# Designing an antibody Fv against a TNase-like protein

The target is a TNase-like domain-containing protein from Desulfovibrio.

Target sequence: MSGTPSKDRYGRTLARLVLPQGSNVAEILVSEGYAMVYWHADVPRRIFENLLELQRDAVKGRVGMWQVVDIISKRSDTYVGNRKSKRLFTFMCDGSGQISAKNRIEFRNVEQAFDMGFAPARHCRIWPDQ

Starting Fv, numbered sequentially along each chain: VH: EVQLVESGGGLVQPKGSLKLSCAASGFLFQYYIMNWVRQAPGKGLEWVARIQKEFHSYVTYYADSVKDRFTISRDDSQSMLYLQMNNLKTEDTAMYYCVRAPFYYWGQGTSVTVSS VL: DIQMTQSPASLSASVGETVTITCRASGNINGRLAWFQQKQGKSPQLLVYNANYLADGVPSRFSGSGSGTQYSLKINSLQPEDFGSYYCQHNYTNKWTFGGGTKLEIK

The two are predicted to dock like this:
């Protein structure tokens, strides 16, 4: 497990988990919106897909940290992802020349990116709390 | 893929009882809120009952029309949802659907007819 | 409990037309509204969630809008497969409520 916990604007701790294998703790945290799924090459695809399904439901239900999705979606940001790393960028942090053309994907909105398993790059501050 | 399969419907007399089942597959059932929704012949959709996940202590909710007569329950180890229906009335005649929120996956339904 | 008032109850339209169905909630549901399509003899299918988000696989001729207590489903350029019944539903509280439904028939 890697990643430094962060907080949203309401002081809640947001955990980012790198999960090489699924567990009860990870499933609970993702389903309650206390953690988001980060793709990693060493994670079995089935484990990632199961956790991503739980995340999609938490996002749609605006559960936990996902309560702020409507606020994020009101921004006039451009969302770009790297297909290989599954990392999400905004215009503010997007060195667009640093994502190869074959790996570059643009999203209609941030929710689409989360649905497809993309998660913010560490240097990109997408959450409303600063 | 998500599948929900209802069973246990049938013909029953007024004041009788019936237990519906819903077998779930293709997802981690224990982490989802589950609901029953019904539709009387030729009528609209009516929400019946809801049951929370273990993390939220399996709290249940009922429509006023079925409260104290119907009991929703679940068995997470077998991925099963249930609806125990007691003191049935002719107004309970409907197709009963098992529904997973918030993506709203629906089963095909099981038919309940309450008639003498 | 929050009640959903859906209108119209029935609607006749031709292929190629644009139609709008509306839903009014008796209290603020904060955008927590879904739209469903039901073909005769089939289970309902999700079209729109959270007021204006299209479910996977739903054609872009469908769109949802609204906030607070007032919501709409718009269907542009009707196709033969769009005829059937439509329902709104709030999931703002733990007790769901559906609108009364709209039967959309071919003229």

Every structure and binding outcome here comes from computation, and none from measurement.

## The heavy-chain loops near target E27 and E32

Candidate 1. What happens with K to N at heavy-chain position 53?

Prediction: It is predicted to bind far worse than the starting design. Heavy-chain K53, in CDR-H2, forms a salt bridge with target E32, and with asparagine no reliable complex emerges. A short, neutral amide probably cannot replace that charge pairing.

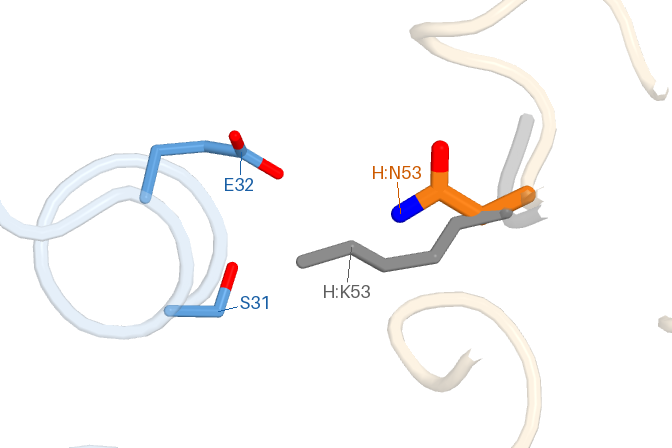
K to N at heavy-chain position 53, overlaid on the earlier pose, with the old side chain gray, the new one orange, and target S31 and E32 blue. Throughout, dashed lines are the polar contacts of just the one model drawn; some don't hold up in repeat predictions, and the text doesn't count them.

Candidate 2. How does K to V at heavy-chain position 53 fare?

Prediction: It also comes out far behind, with no dependable placement on the target. Polar and hydrophobic replacements both fall short, suggesting that lysine's charge and reach toward target E32 matter.

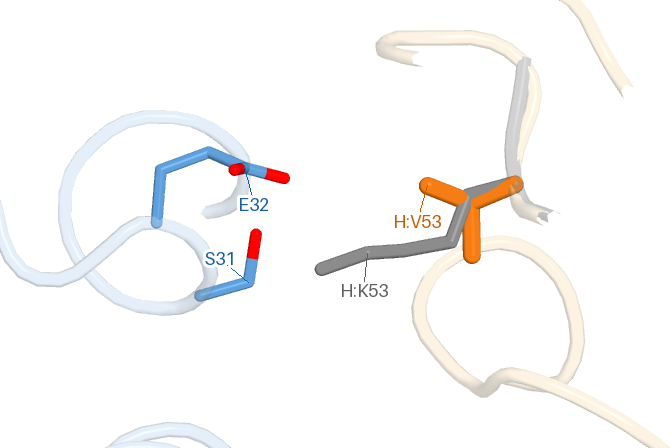
K to V at heavy-chain position 53, overlaid on the earlier pose beside target S31 and E32.

Candidate 3. What follows from Y to F at heavy-chain position 31?

Prediction: The swap is computed to be favorable and gives a new running best. Heavy-chain Y31 hydrogen-bonds to target N24 and E27 and lies against E27, I28 and L54. Phenylalanine gives up the hydrogen bonds and rests against target N24, E27 and L54. The hydroxyl's bonds may not repay the cost of taking it out of water.

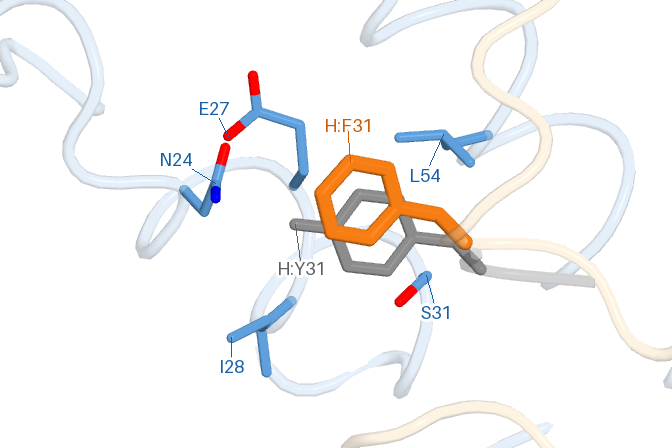
Y to F at heavy-chain position 31, with target N24, E27, I28 and L54.

## The target helix carrying E53 and D57

Candidate 4. What comes of pairing A to P at heavy-chain position 101 with Y to E at position 104?

Prediction: The pair underperforms the running best in silico. Heavy-chain Y104 contacts and hydrogen-bonds to target K60, whereas glutamate forms a salt bridge with target R46 in a different binding pose. Heavy-chain A101 grazes target D57, and proline only brushes E53. The new salt bridge apparently does not compensate for the rearrangement, though neither swap can be blamed alone.

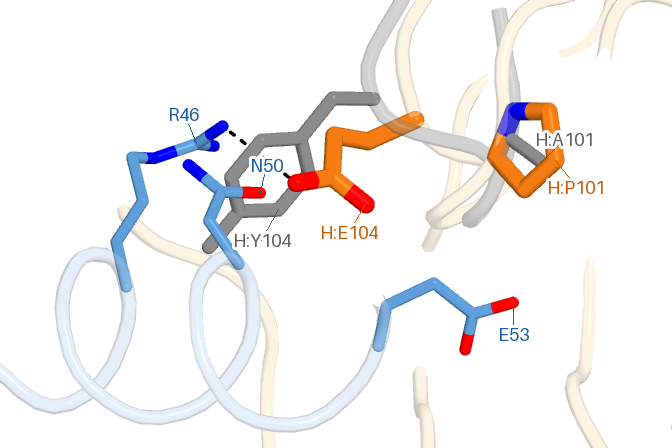
A to P at heavy-chain position 101 and Y to E at 104, with the old binder overlaid on the new pose near target R46, N50 and E53.

Candidate 5. What does Y to K at heavy-chain position 32 do?

Prediction: It comes out ahead and becomes the running best. Tyrosine lies against target E53, L54 and D57, while lysine forms salt bridges with E53 and D57, a plausible match for this acidic patch. Its neighbors adjust too: heavy-chain L28 gains contact with target E53 and L54, while heavy-chain R100 loses its bridge to E53.

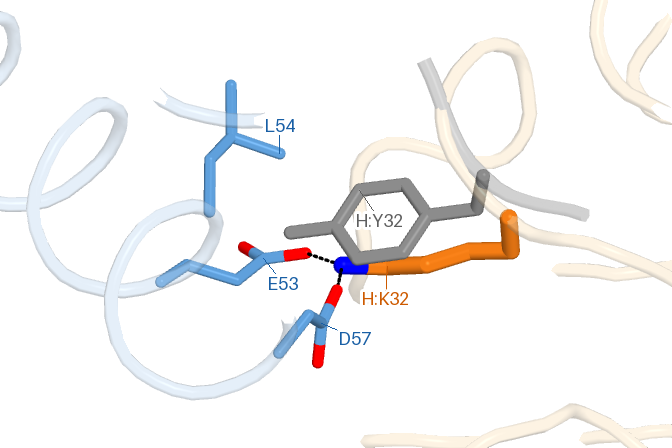
Y to K at heavy-chain position 32, with target E53, L54 and D57.

Candidate 6. How does L to Y at heavy-chain position 28 compare?

Prediction: It is predicted to bind worse. Leucine nestles against target N50, E53 and L54. Tyrosine keeps the backbone hydrogen bond to E53 and adds a hydrogen bond to N50, but loses the packing against E53. The flat ring may fit this surface less well.

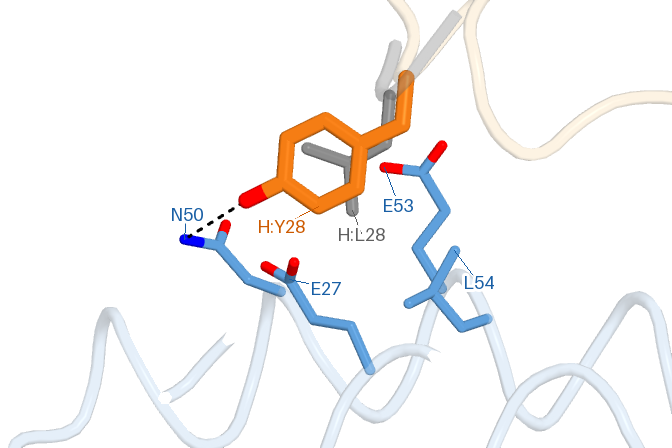
L to Y at heavy-chain position 28, with target E27, N50, E53 and L54.

Candidate 7. What about K to N at heavy-chain position 32?

Prediction: The swap is computed to be strongly unfavorable, and the binding pose becomes uncertain. Asparagine cannot reproduce lysine's salt bridges to target E53 and D57, and probably offers too little nonpolar surface to compensate.

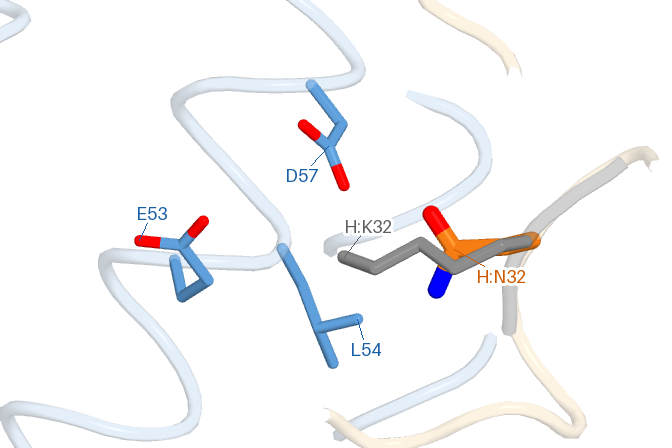
K to N at heavy-chain position 32, with target E53, L54 and D57.

## CDR-H2 and the target stretch from Q21 to E32

Candidate 8. What is the effect of E to I at heavy-chain position 54?

Prediction: It comes out behind the running best. Glutamate touches and hydrogen-bonds to target Q21, whereas isoleucine finds no lasting contact. This polar spot seems to suit a side chain that can accept a hydrogen bond.

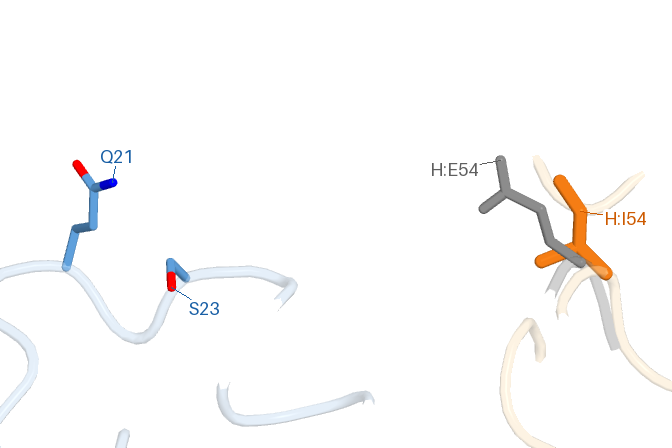
E to I at heavy-chain position 54, with target Q21 and S23.

Candidate 9. How do F to Y at heavy-chain position 31 and K to N at position 53 fare together?

Prediction: They underperform in silico. Tyrosine regains a hydrogen bond to target E27, but asparagine merely skims target E32, where lysine makes a salt bridge. Earlier candidates disfavor each swap separately, so both may contribute. Unlike candidate 1, this design keeps a defined pose, perhaps because it also carries heavy-chain K32.

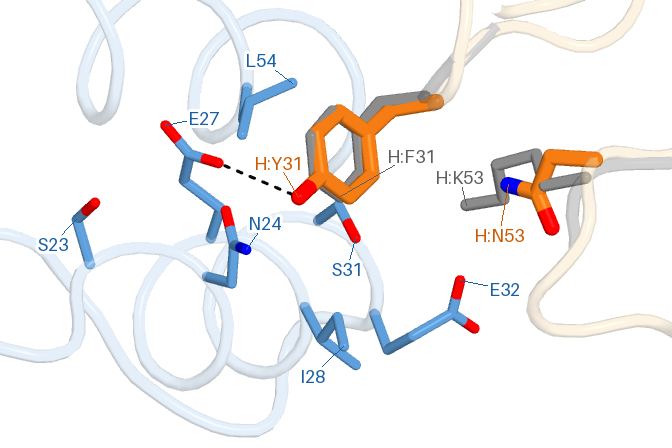
F to Y at heavy-chain position 31 and K to N at 53, with target E27, I28, E32 and L54.

## CDR-H3 and the light chain, from target R56 to D70

Candidate 10. What results from P to R at heavy-chain position 102 with F to M at position 103?

Prediction: The pair is predicted to bind better, and both swaps join the running best. Proline sits against target D57 and K60, while arginine contacts D57 and G61 and forms a salt bridge with D57. Methionine keeps phenylalanine's contacts with target R56 and K60, but not D57. Among other losses, heavy-chain K32 gives up its bridge to D57, so that acid effectively changes partners. Neither swap can take the credit alone.

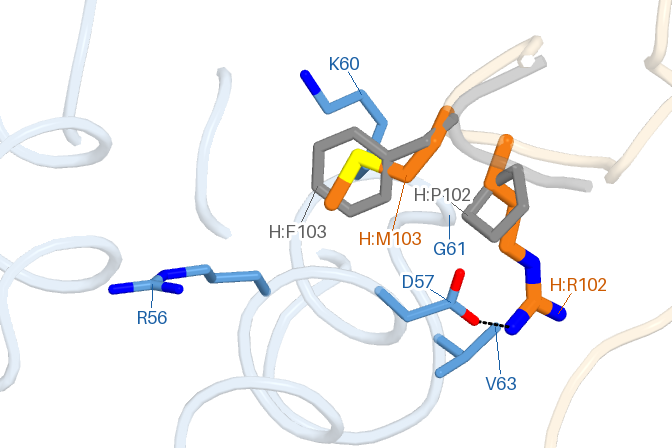
P to R at heavy-chain position 102 and F to M at 103, with target R56, D57, K60 and G61.

Candidate 11. What happens with R to E at light-chain position 32?

Prediction: It underperforms by a wide margin in silico, yielding no trustworthy pose. Light-chain R32 lies against the like-charged target R62, but also forms a salt bridge with target D70. Glutamate could relieve the first repulsion only to face another from D70, which appears to be the more important partner.

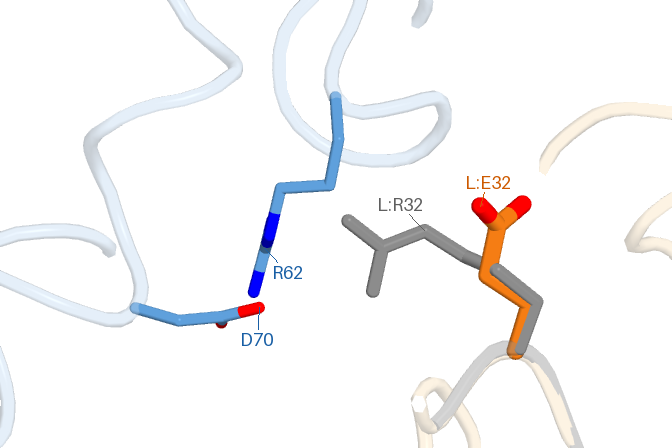
R to E at light-chain position 32, overlaid on the earlier pose beside target R62 and D70.

## Side-chain packing across the heavy-chain loops

Candidate 12. How does F to G at heavy-chain position 55 fare?

Prediction: It comes out far behind, without a convincing complex. The phenylalanine ring covers target I28 and E32. Glycine removes that surface and may also loosen the loop that carries heavy-chain K53.

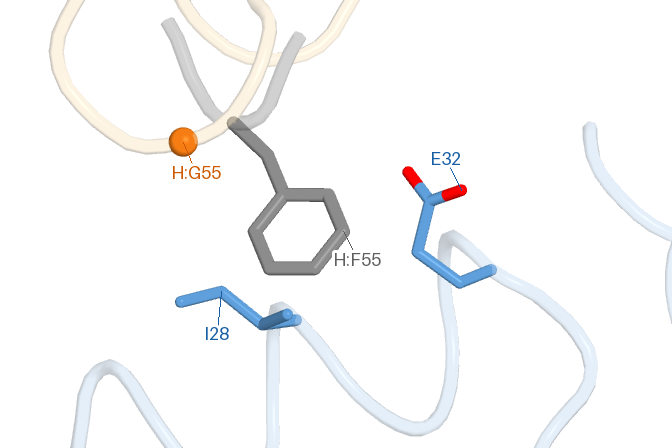
F to G at heavy-chain position 55, overlaid on the earlier pose beside target I28 and E32.

Candidate 13. What does F to A at heavy-chain position 27 do?

Prediction: Computed binding is about unchanged, and the running best stays. Phenylalanine only grazes target E53, and alanine makes no consistent contact. A few contacts shift elsewhere, but this ring seems to contribute little to the interface.

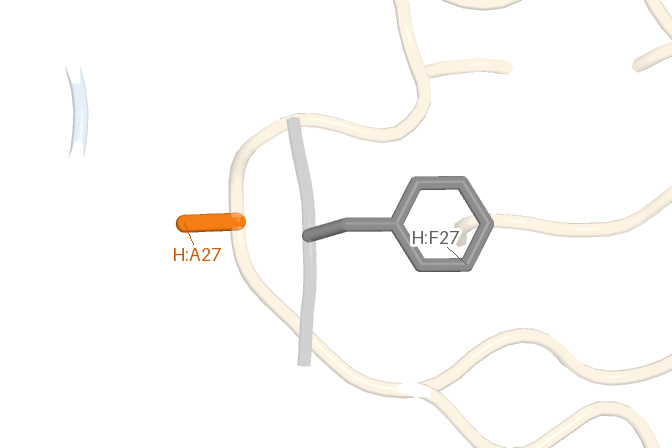
F to A at heavy-chain position 27, with the old binder overlaid on the new pose and no target residue near enough to draw.

Candidate 14. What follows from R to V at heavy-chain position 102?

Prediction: It comes out roughly level and is not carried forward. Valine touches target K60 in place of D57 and G61. Arginine's salt bridge disappears, but heavy-chain K32 resumes bridging to D57, which may compensate. Arginine itself therefore seems unnecessary for the gain in candidate 10.

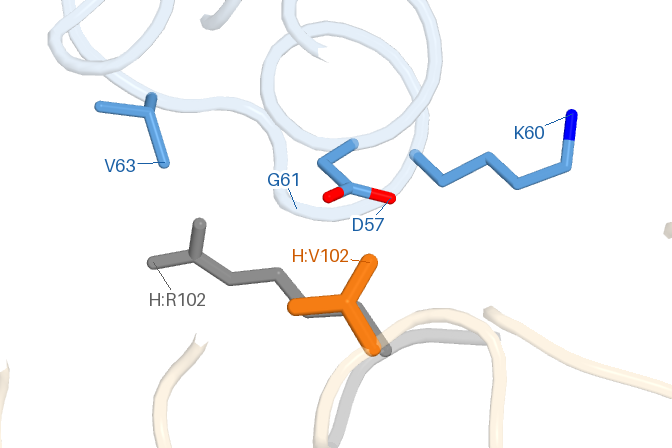
R to V at heavy-chain position 102, with target D57, K60, G61 and V63.

## The light-chain and CDR-H1 flanks

Candidate 15. What comes of R to Y at light-chain position 32 with Y to A at light-chain position 53?

Prediction: The pair is predicted to bind far worse, and its placement is unresolved. Tyrosine cannot make arginine's salt bridge to target D70, and alanine cannot make the hydrogen bonds of light-chain Y53 to target D70 and S73. Loss of this polar network is the likely cause, though each swap's share is unknown.

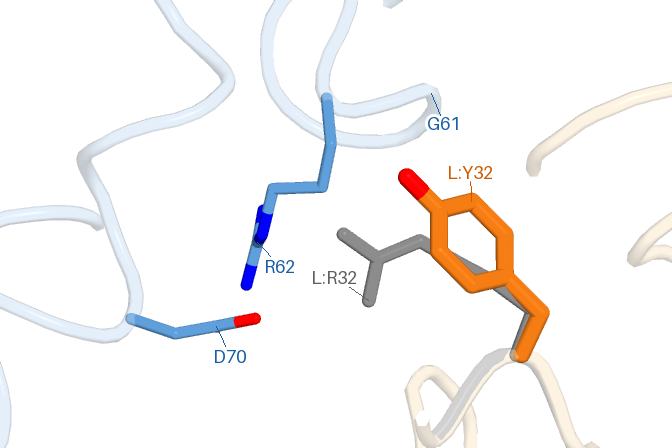
R to Y at light-chain position 32, overlaid on the earlier pose beside target G61, R62 and D70.

Candidate 16. What is the effect of L to A at heavy-chain position 28?

Prediction: The swap is computed to be highly unfavorable. Leucine's packing against target N50, E53 and L54 disappears, along with its backbone hydrogen bond to E53. Even heavy-chain H56 and M103 lose some packing, suggesting that leucine helps seat the wider interface.

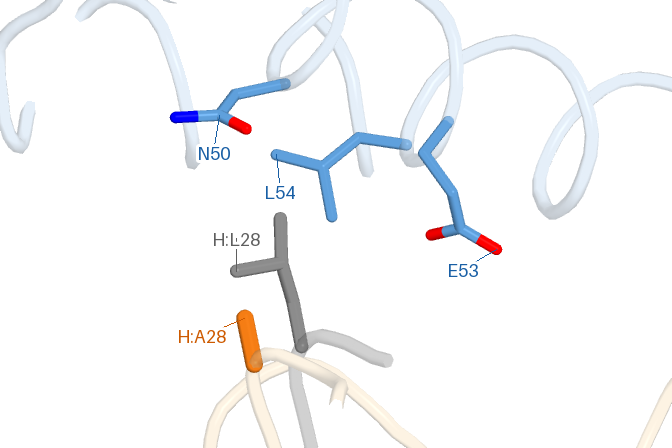
L to A at heavy-chain position 28, with target N50, E53 and L54.

Candidate 17. How does K to L at heavy-chain position 32 compare?

Prediction: It performs about equally in silico, so lysine stays. Leucine gives up the salt bridge to target E53 and lies against L54 and D57. Heavy-chain F31 and M103 gain contacts, while heavy-chain R100 loses its bridge to D57. In this background, nonpolar packing can apparently substitute for charge.

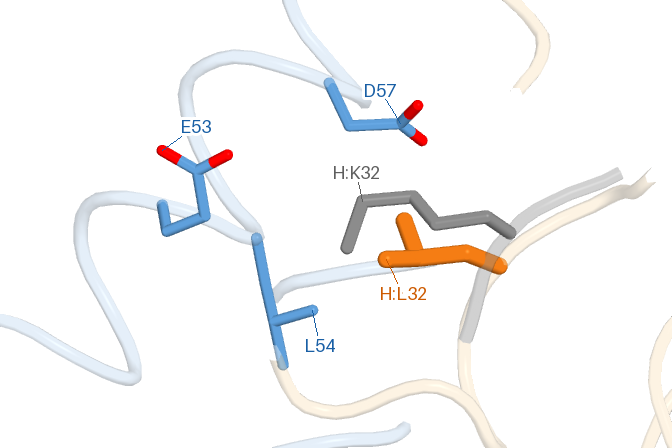
K to L at heavy-chain position 32, with target E53, L54 and D57.

## The whole interface

The best design is candidate 10, which is predicted to bind far better than the start, with a confidently modelled interface. It carries four heavy-chain swaps: Y to F at position 31, Y to K at 32, P to R at 102 and F to M at 103.

Final Fv: VH: EVQLVESGGGLVQPKGSLKLSCAASGFLFQFKIMNWVRQAPGKGLEWVARIQKEFHSYVTYYADSVKDRFTISRDDSQSMLYLQMNNLKTEDTAMYYCVRARMYYWGQGTSVTVSS VL: DIQMTQSPASLSASVGETVTITCRASGNINGRLAWFQQKQGKSPQLLVYNANYLADGVPSRFSGSGSGTQYSLKINSLQPEDFGSYYCQHNYTNKWTFGGGTKLEIK

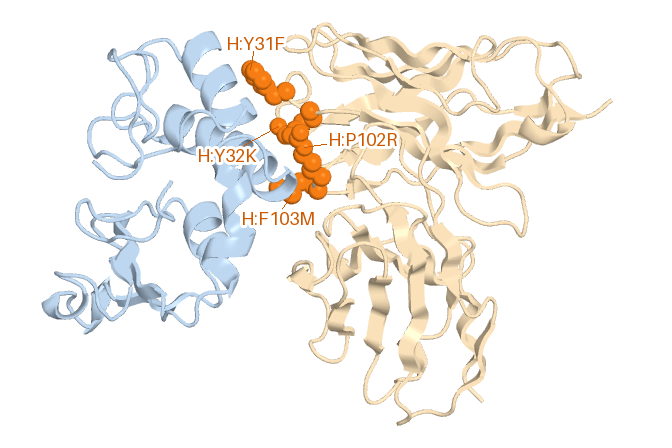
The final complex, with the target pale blue, the binder pale orange and the side chains that differ from the start as orange spheres.

The predictions favor positive partners for the target's acids: heavy-chain K53 for E32, light-chain R32 for D70, and heavy-chain K32, R100 and R102 around E53 and D57. That last patch is adaptable, accepting either leucine at heavy-chain position 32 or valine at 102.

They also favor well-fitted nonpolar side chains on the heavy chain: leucine at 28 and phenylalanine at 31 against target L54, and phenylalanine at 55 against target I28. Heavy-chain M103 lies along target R56 and K60, though its own contribution is untested. Hydrogen-bonding groups appear to suit the edges, with heavy-chain E54 meeting target Q21 and light-chain Y53 meeting target D70 and S73.

The predictions argue against neutralizing heavy-chain K53, reversing the charge of light-chain R32 or stripping away the partners of target D70. On the heavy chain, they also disfavor alanine or tyrosine at 28, asparagine at 32, isoleucine at 54, glycine at 55, and proline at 101 paired with glutamate at 104.